# Residue replacements in a minibinder against a Brevundimonas nucleotidyltransferase family protein

The target is a nucleotidyltransferase family protein from Brevundimonas.

Target sequence: MSHIDQLPENLAATFDILASAASELQDPWWVFGGAGMALSGLSEWHVPDVDVMTSPRDARRLIETLHGEAVEDPGEGLFRSQVFGQILTTPVPVEVMAQMDVRAGADWTPVIFTTRQPIALDGGTLYVPTVAEQIEKCRLFGRPKDLQRAERLATLLR

Starting binder sequence: MDIIDELADLFVEADEEERKIIAIFIKNNFPKKTRIKILQKRFKKAGSREAFIEIHRQFMKALR

Computed backbone of the complex, before any changes:
Amino acid sequence: MSHIDQLPENLAATFDILASAASELQDPWWVFGGAGMALSGLSEWHVPDVDVMTSPRDARRLIETLHGEAVEDPGEGLFRSQVFGQILTTPVPVEVMAQMDVRAGADWTPVIFTTRQPIALDGGTLYVPTVAEQIEKCRLFGRPKDLQRAERLATLLR
Amino acid sequence: MDIIDELADLFVEADEEERKIIAIFIKNNFPKKTRIKILQKRFKKAGSREAFIEIHRQFMKALR
């Protein structure tokens, strides 16, 4: 039995819905954050939302397809994005973003995924960064919860 | 007491024909924000992956 079959029903349904809605996207896209970690086998976490990264055009398309709402990011927190939207028409909320930066002191560092692993579901295919890249991004984000996630993800590599 | 909770409950307990009538009523009488709130209440009462997907599918059809 794969770890995908052990996901909470609402999260699994959300992944199926997302994979189907994303089948028409033209650019690479990723599930990341807590949801991406769950897809990679870190099943001990409560996942309150699903984070999706893609291009600006496909982020807008996905928001439209799922009747989400675009939100302008003021740039005052840890993260900023060129496109950000919230989708509440799914069992677990989905947050879609494009061209996201993370704050590093006075500067902003682009959050760029360079790896991509396909995961086949009943509703289609979705993608996550490799476990190693997810660890790298957790350390880049640097919040206490991100550092804890990095440690837990590292156990999947041993 | 909450009309959103009552509509969500009616939708869950309705048969297929009644659900069509309730869906049309909700579409015609409530703005998008309220319809999404009703949808979210239905999600909280679902117990299976298939139920979640069907609730979403019905909602998407109602928006077309």

All structures and changes in binding described here are computational predictions, not measurements.

1. The first variant makes the binder replacements F43A and R49V. F43 rests on target T89, T90 and P91, while R49 lies against target A12 and A13 and forms salt bridges with D16 and D122. The variant is predicted to bind far more weakly, so the starting binder remains the working design. No reliable complex emerges, plausibly because both an aromatic contact and the charge pairing are lost.

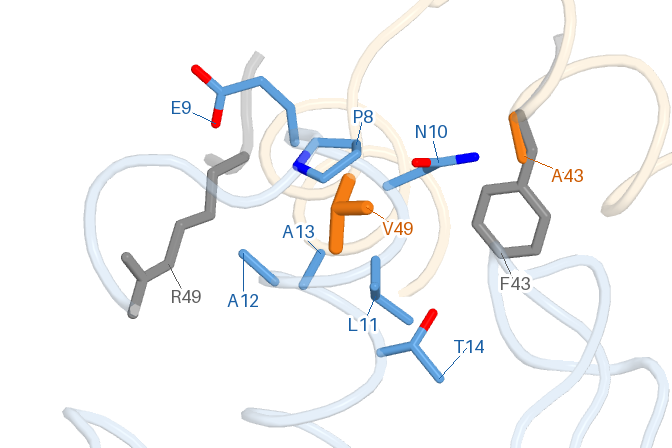
R49V and F43A overlaid on the earlier pose near target E9, A12 and A13, with old side chains gray, new ones orange and target residues blue. These views use one predicted model apiece and draw its polar contacts as dashes; a bond that most other predictions lack is treated as absent in the text.

2. Next come F43Y, Q58E and M60L. F43 covers the target's T89–P91 loop, M60 touches target H67 and T89, and Q58 has no steady partner. Predicted binding is much weaker, and the binder's placement is uncertain. Tyrosine's hydroxyl may fit poorly against the loop, but the other replacements could also be responsible.

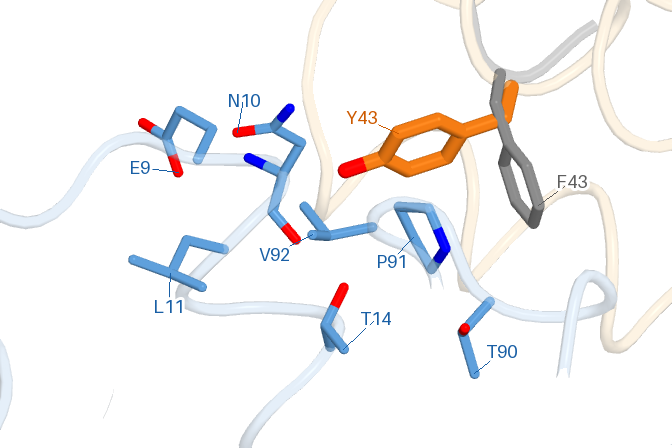
F43Y overlaid on the earlier pose near target N10, T90 and P91.

3. P31D changes a binder loop residue with no stable contact, and F52M changes one lying against target E9, N10, A13 and P91. This variant is predicted to bind more tightly and becomes the working design. M52 keeps the same partners, and binder H56 now packs against target T89. Flexible methionine may let the surfaces settle together, although its effect cannot be separated from that of P31D.

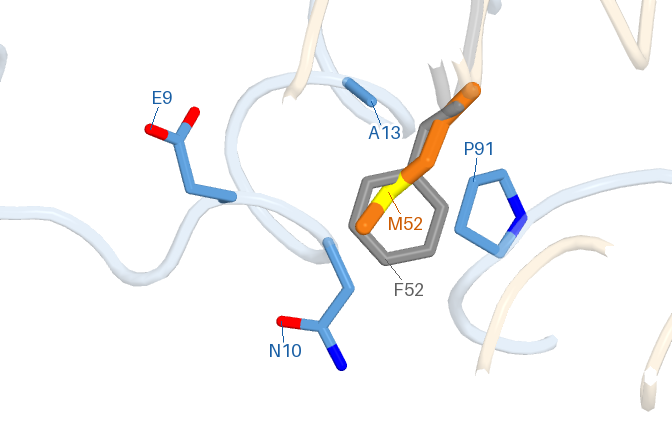
F52M among target E9, N10, A13 and P91.

4. F43L and R49Y replace the ring on target T89–P91 and the arginine paired with target D16 and D122. The result is predicted to bind much more weakly and is set aside. L43 no longer reaches T89. Y49 lies along the target helix and hydrogen-bonds to D16, and binder K32 gains a hydrogen bond to target H67. These additions probably cannot repay the lost salt bridges and loop packing.

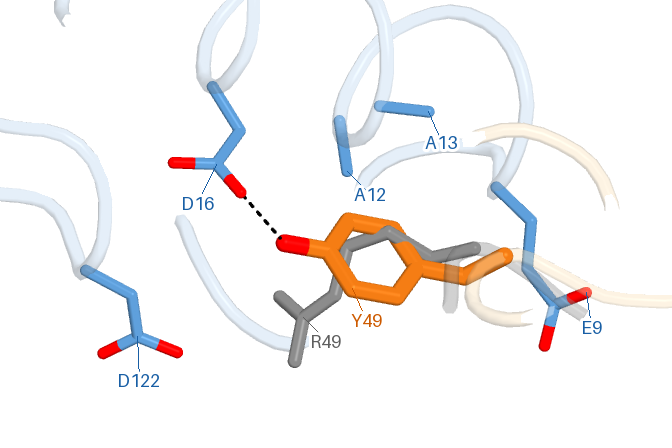
R49Y beside target E9, A12, A13, D16 and D122.

5. L39A and Q40A shorten two neighbors: L39 touches target T89, and Q40 hydrogen-bonds to the target backbone at L88 and T90. Binding is predicted to be far weaker, and neither is kept. A39 has no steady contact, A40 only grazes L88, and binder H56 loses its packing on T89. Alanine is likely too short here, and its side chain cannot hydrogen-bond.

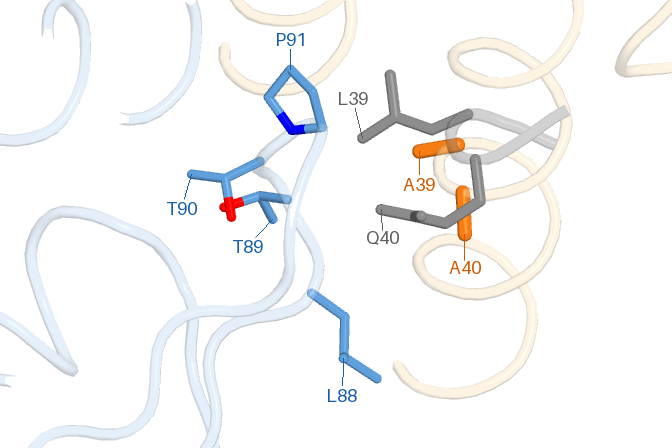
Q40A and L39A facing target L88 through P91.

6. This variant combines I36T, R49N and M60H. I36 sits on target L88 and T89, R49 pairs with target aspartates, and M60 meets target L66 and H67. It is predicted to bind far more weakly and is dropped. Without a dependable pose, one can only infer a cost from removing the charge or making the hydrophobic contacts more polar.

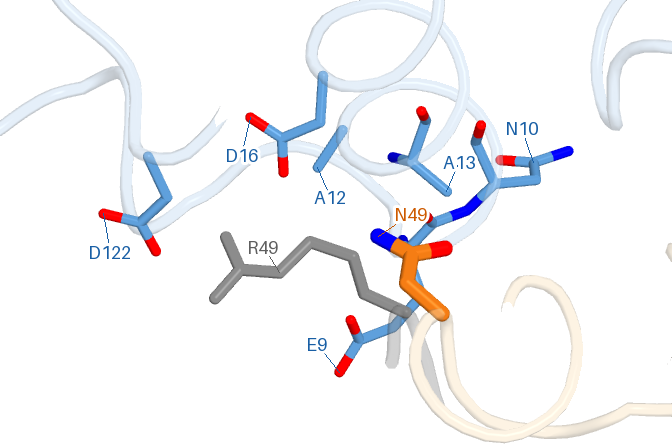
R49N overlaid on the earlier pose near target E9, D16 and D122.

7. Among E13K, I53V and I55V, only I53V alters a contact residue, which rests on target A13 and D16. The prediction is tighter binding, and all three enter the working design. V53 keeps both partners, while binder R49 trades its salt bridge with target D122 for one with D5. The smaller valine may allow this shift, but no replacement is tested alone.

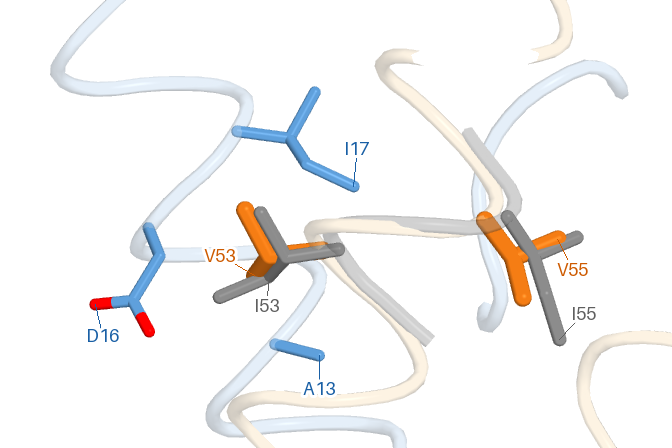
I53V and I55V with target A13, D16 and I17.

8. D2S and K44Q, at positions without steady contacts, accompany L39I, where leucine touches target T89. The variant is predicted to bind much more weakly and is discarded. I39 still packs against T89, so the contacts do not explain the loss.

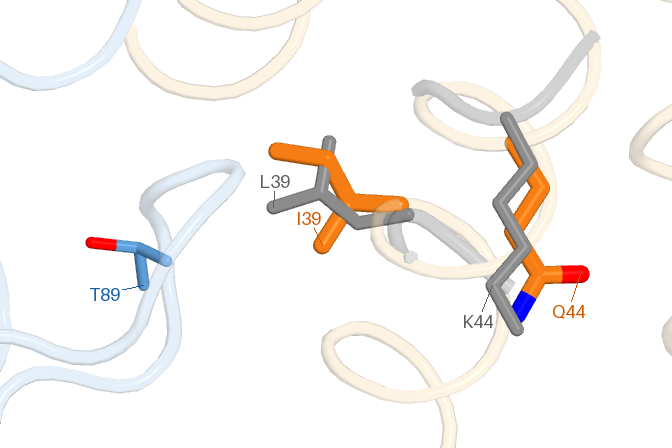
L39I and K44Q with target T89.

9. L39I returns with R35Q and F59M. Both L39 and F59 lean on target T89, whereas R35 has no regular partner. Predicted binding is about the same, and the working design stands. M59 holds T89, but I39 only brushes the loop. Binder K32 and Q40 lose hydrogen bonds to the target backbone at H67 and L88, respectively, and binder E50 approaches the like-charged target E9. Why this costs so little is unclear.

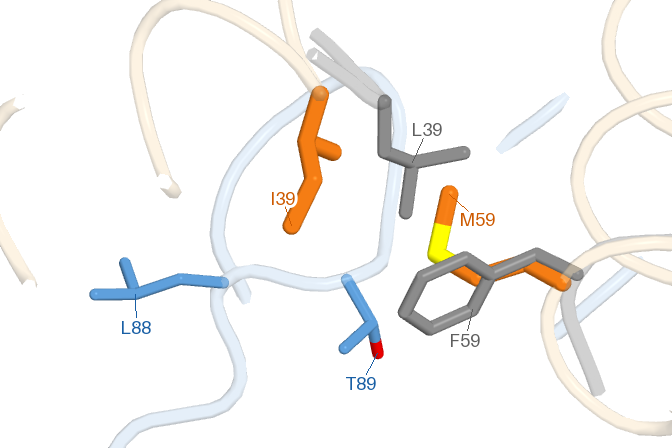
L39I and F59M beside target L88 and T89.

10. Q40Y and M52W put aromatic rings in place of the glutamine bonded to the target loop and the methionine on target E9, N10, A13 and P91. Far weaker binding is predicted, and the pair is rejected. The model finds no convincing arrangement. Crowding and the loss of glutamine's hydrogen bonds are both plausible causes.

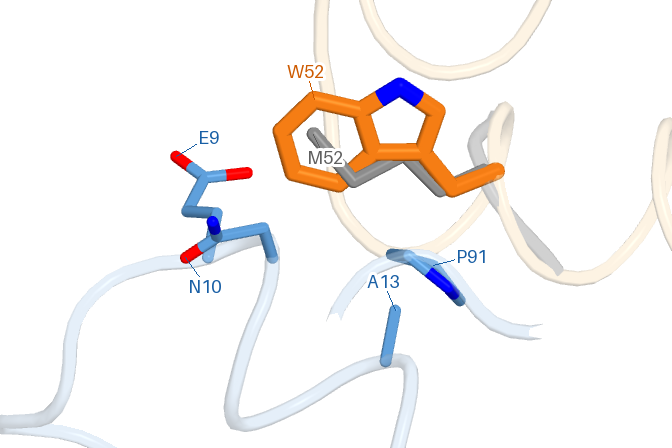
M52W among target E9, N10, A13 and P91.

11. K32E and R49H replace two positive residues. K32 bonds to the backbone of target H67 and pairs with E69, while R49 pairs with target D5 and D16. The variant is predicted to bind much more weakly and is not retained. Its pose is unresolved, but glutamate would probably repel E69, and the shorter, mostly neutral histidine is unlikely to bridge the aspartates.

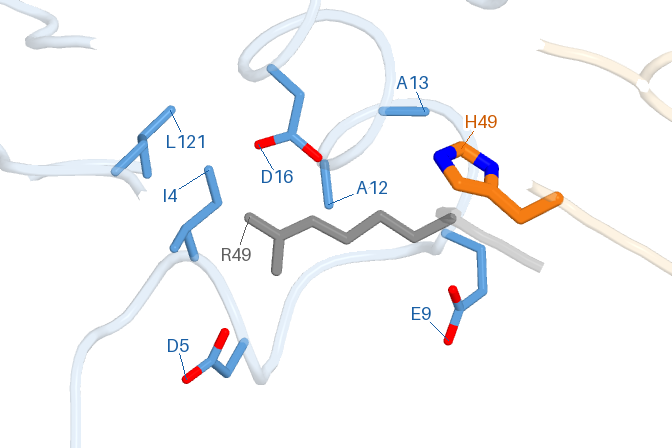
R49H overlaid on the earlier pose near target D5, E9 and D16.

12. Q40F, V53R and H56F come together. Q40 and H56 hydrogen-bond to the target loop's backbone, H56 also touches target I17, and V53 meets target A13 and D16. Predicted binding weakens greatly, leaving the working design unchanged. No trustworthy contacts can be read, though phenylalanine's inability to supply those hydrogen bonds is a likely factor.

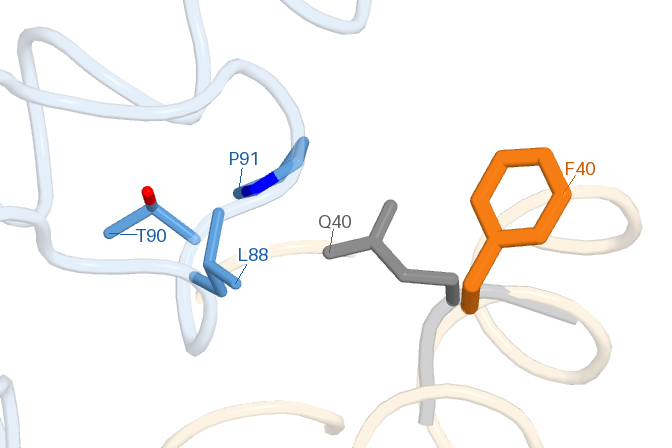
Q40F overlaid on the earlier pose near target L88, T90 and P91.

13. D31P restores the original proline, alongside E50K and M52Q. Of the old residues, only M52 steadily touches the target, at E9, N10, A13 and P91. The variant is predicted to bind about as tightly and is not adopted. Q52 keeps all those partners except E9, suggesting that a flexible polar side chain can also fill this space.

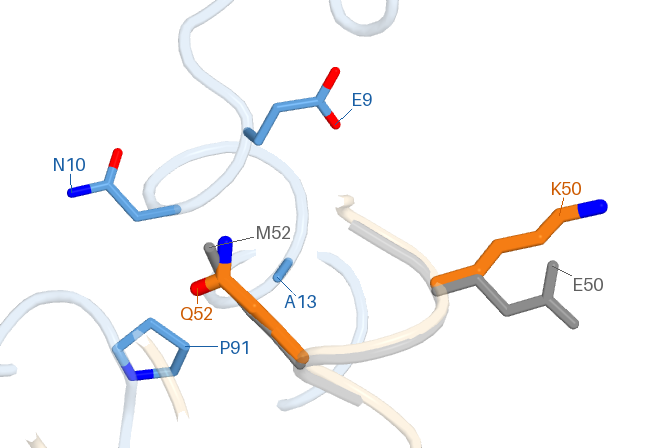
M52Q and E50K with target E9, N10, A13 and P91.

14. F43M, R49N and H56S replace the ring on target T89–P91, the arginine bridging target D5 and D16, and the histidine on target I17 and T89. This combination is predicted to bind far more weakly and is dropped. The binder cannot be placed reliably, perhaps because packing, charge pairing and hydrogen bonding all suffer together.

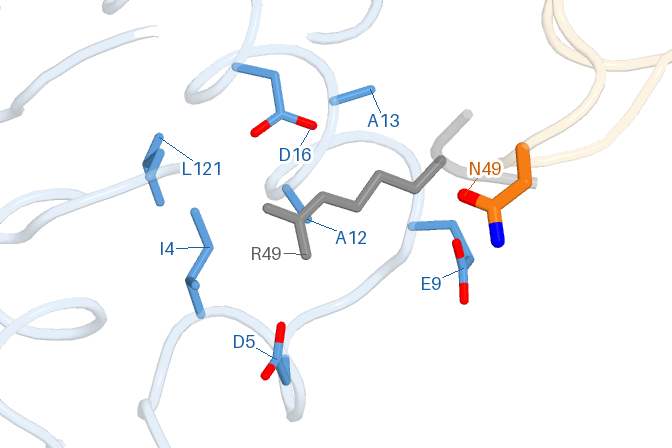
R49N overlaid on the earlier pose near target I4, D5 and D16.

15. R49P, V53R and H56Y alter one face of the binder's fourth helix, which contacts target D5, A13, D16, I17 and T89. Much weaker binding is predicted, and none is carried forward. There is no well-defined pose. Proline removes the salt bridges at position 49 and may disturb the backbone, while the two larger residues may crowd the interface.

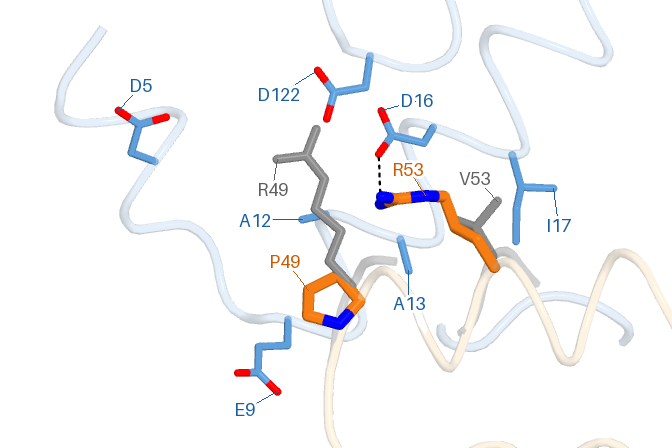
R49P and V53R near target D5, A13, D16 and I17.

16. D15N and K41L, at sites lacking steady contacts, join L39I, at the leucine on target T89. The variant is predicted to bind more weakly and is set aside. I39 hardly reaches T89, possibly because isoleucine carries its branch closer to the backbone.

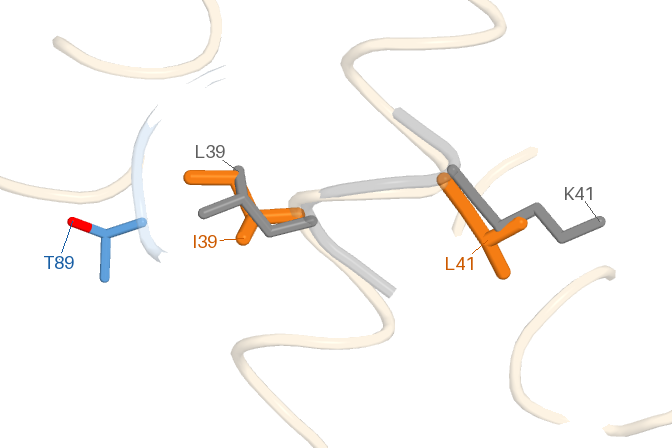
L39I and K41L with target T89.

17. L39I is now paired with A51K. L39 touches target T89, and A51 has no consistent partner. Weaker binding is again predicted, so the working design stays. Contact between I39 and T89 is marginal. The recurring losses suggest a preference for leucine, although variant 9 shows that the accompanying replacements matter.

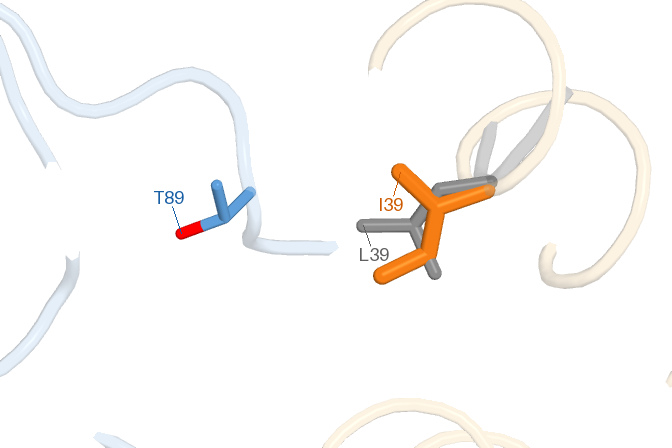
L39I opposite target T89.

18. I36V, F59H and L63M change the isoleucine on target L88 and T89, the phenylalanine on T89, and the leucine on target H67. Predicted binding is essentially unchanged, and the replacements are not kept. V36 retains only L88, while H59 and M63 just skim their partners. These contacts appear to tolerate some loosening.

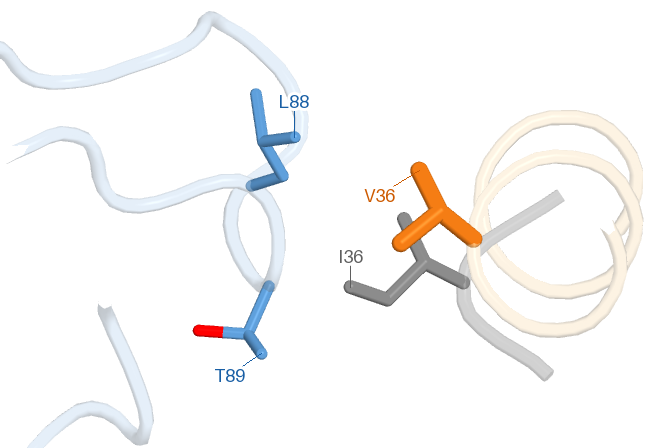
I36V beside target L88 and T89.

The best design is variant 7, which carries E13K, P31D, F52M, I53V and I55V. It is predicted to bind far more tightly than the starting binder, with a confidently modelled interface.

Final binder sequence: MDIIDELADLFVKADEEERKIIAIFIKNNFDKKTRIKILQKRFKKAGSREAMVEVHRQFMKALR

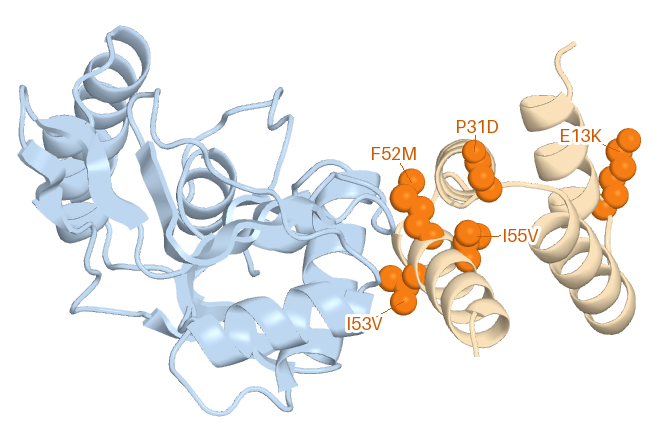
The final complex, with the target pale blue, the binder pale orange and side chains that differ from the start as orange spheres.

The predictions favor a binder whose third and fourth helices grip the target's L88–P91 loop and the neighboring helix. At the loop, they favor hydrophobic packing from binder L39 and F43, with Q40 and H56 hydrogen-bonding to the target backbone. They also favor positive side chains opposite acidic ones: binder R49 at target D5 and D16, and binder K32 at target E69. Every variant lacking R49 is predicted to bind far more weakly, though here, as elsewhere, the evidence comes from combined replacements.

Beside target A13, moderate size appears to suit the binder, with methionine or glutamine at 52 and valine at 53. Binder positions 36, 59 and 63 seem more forgiving. The predictions argue against removing the positive charges at 32 and 49, replacing F43 or H56, shortening L39 and Q40, placing aromatics at 40, tryptophan at 52 or arginine at 53, and, in most combinations, using isoleucine at 39.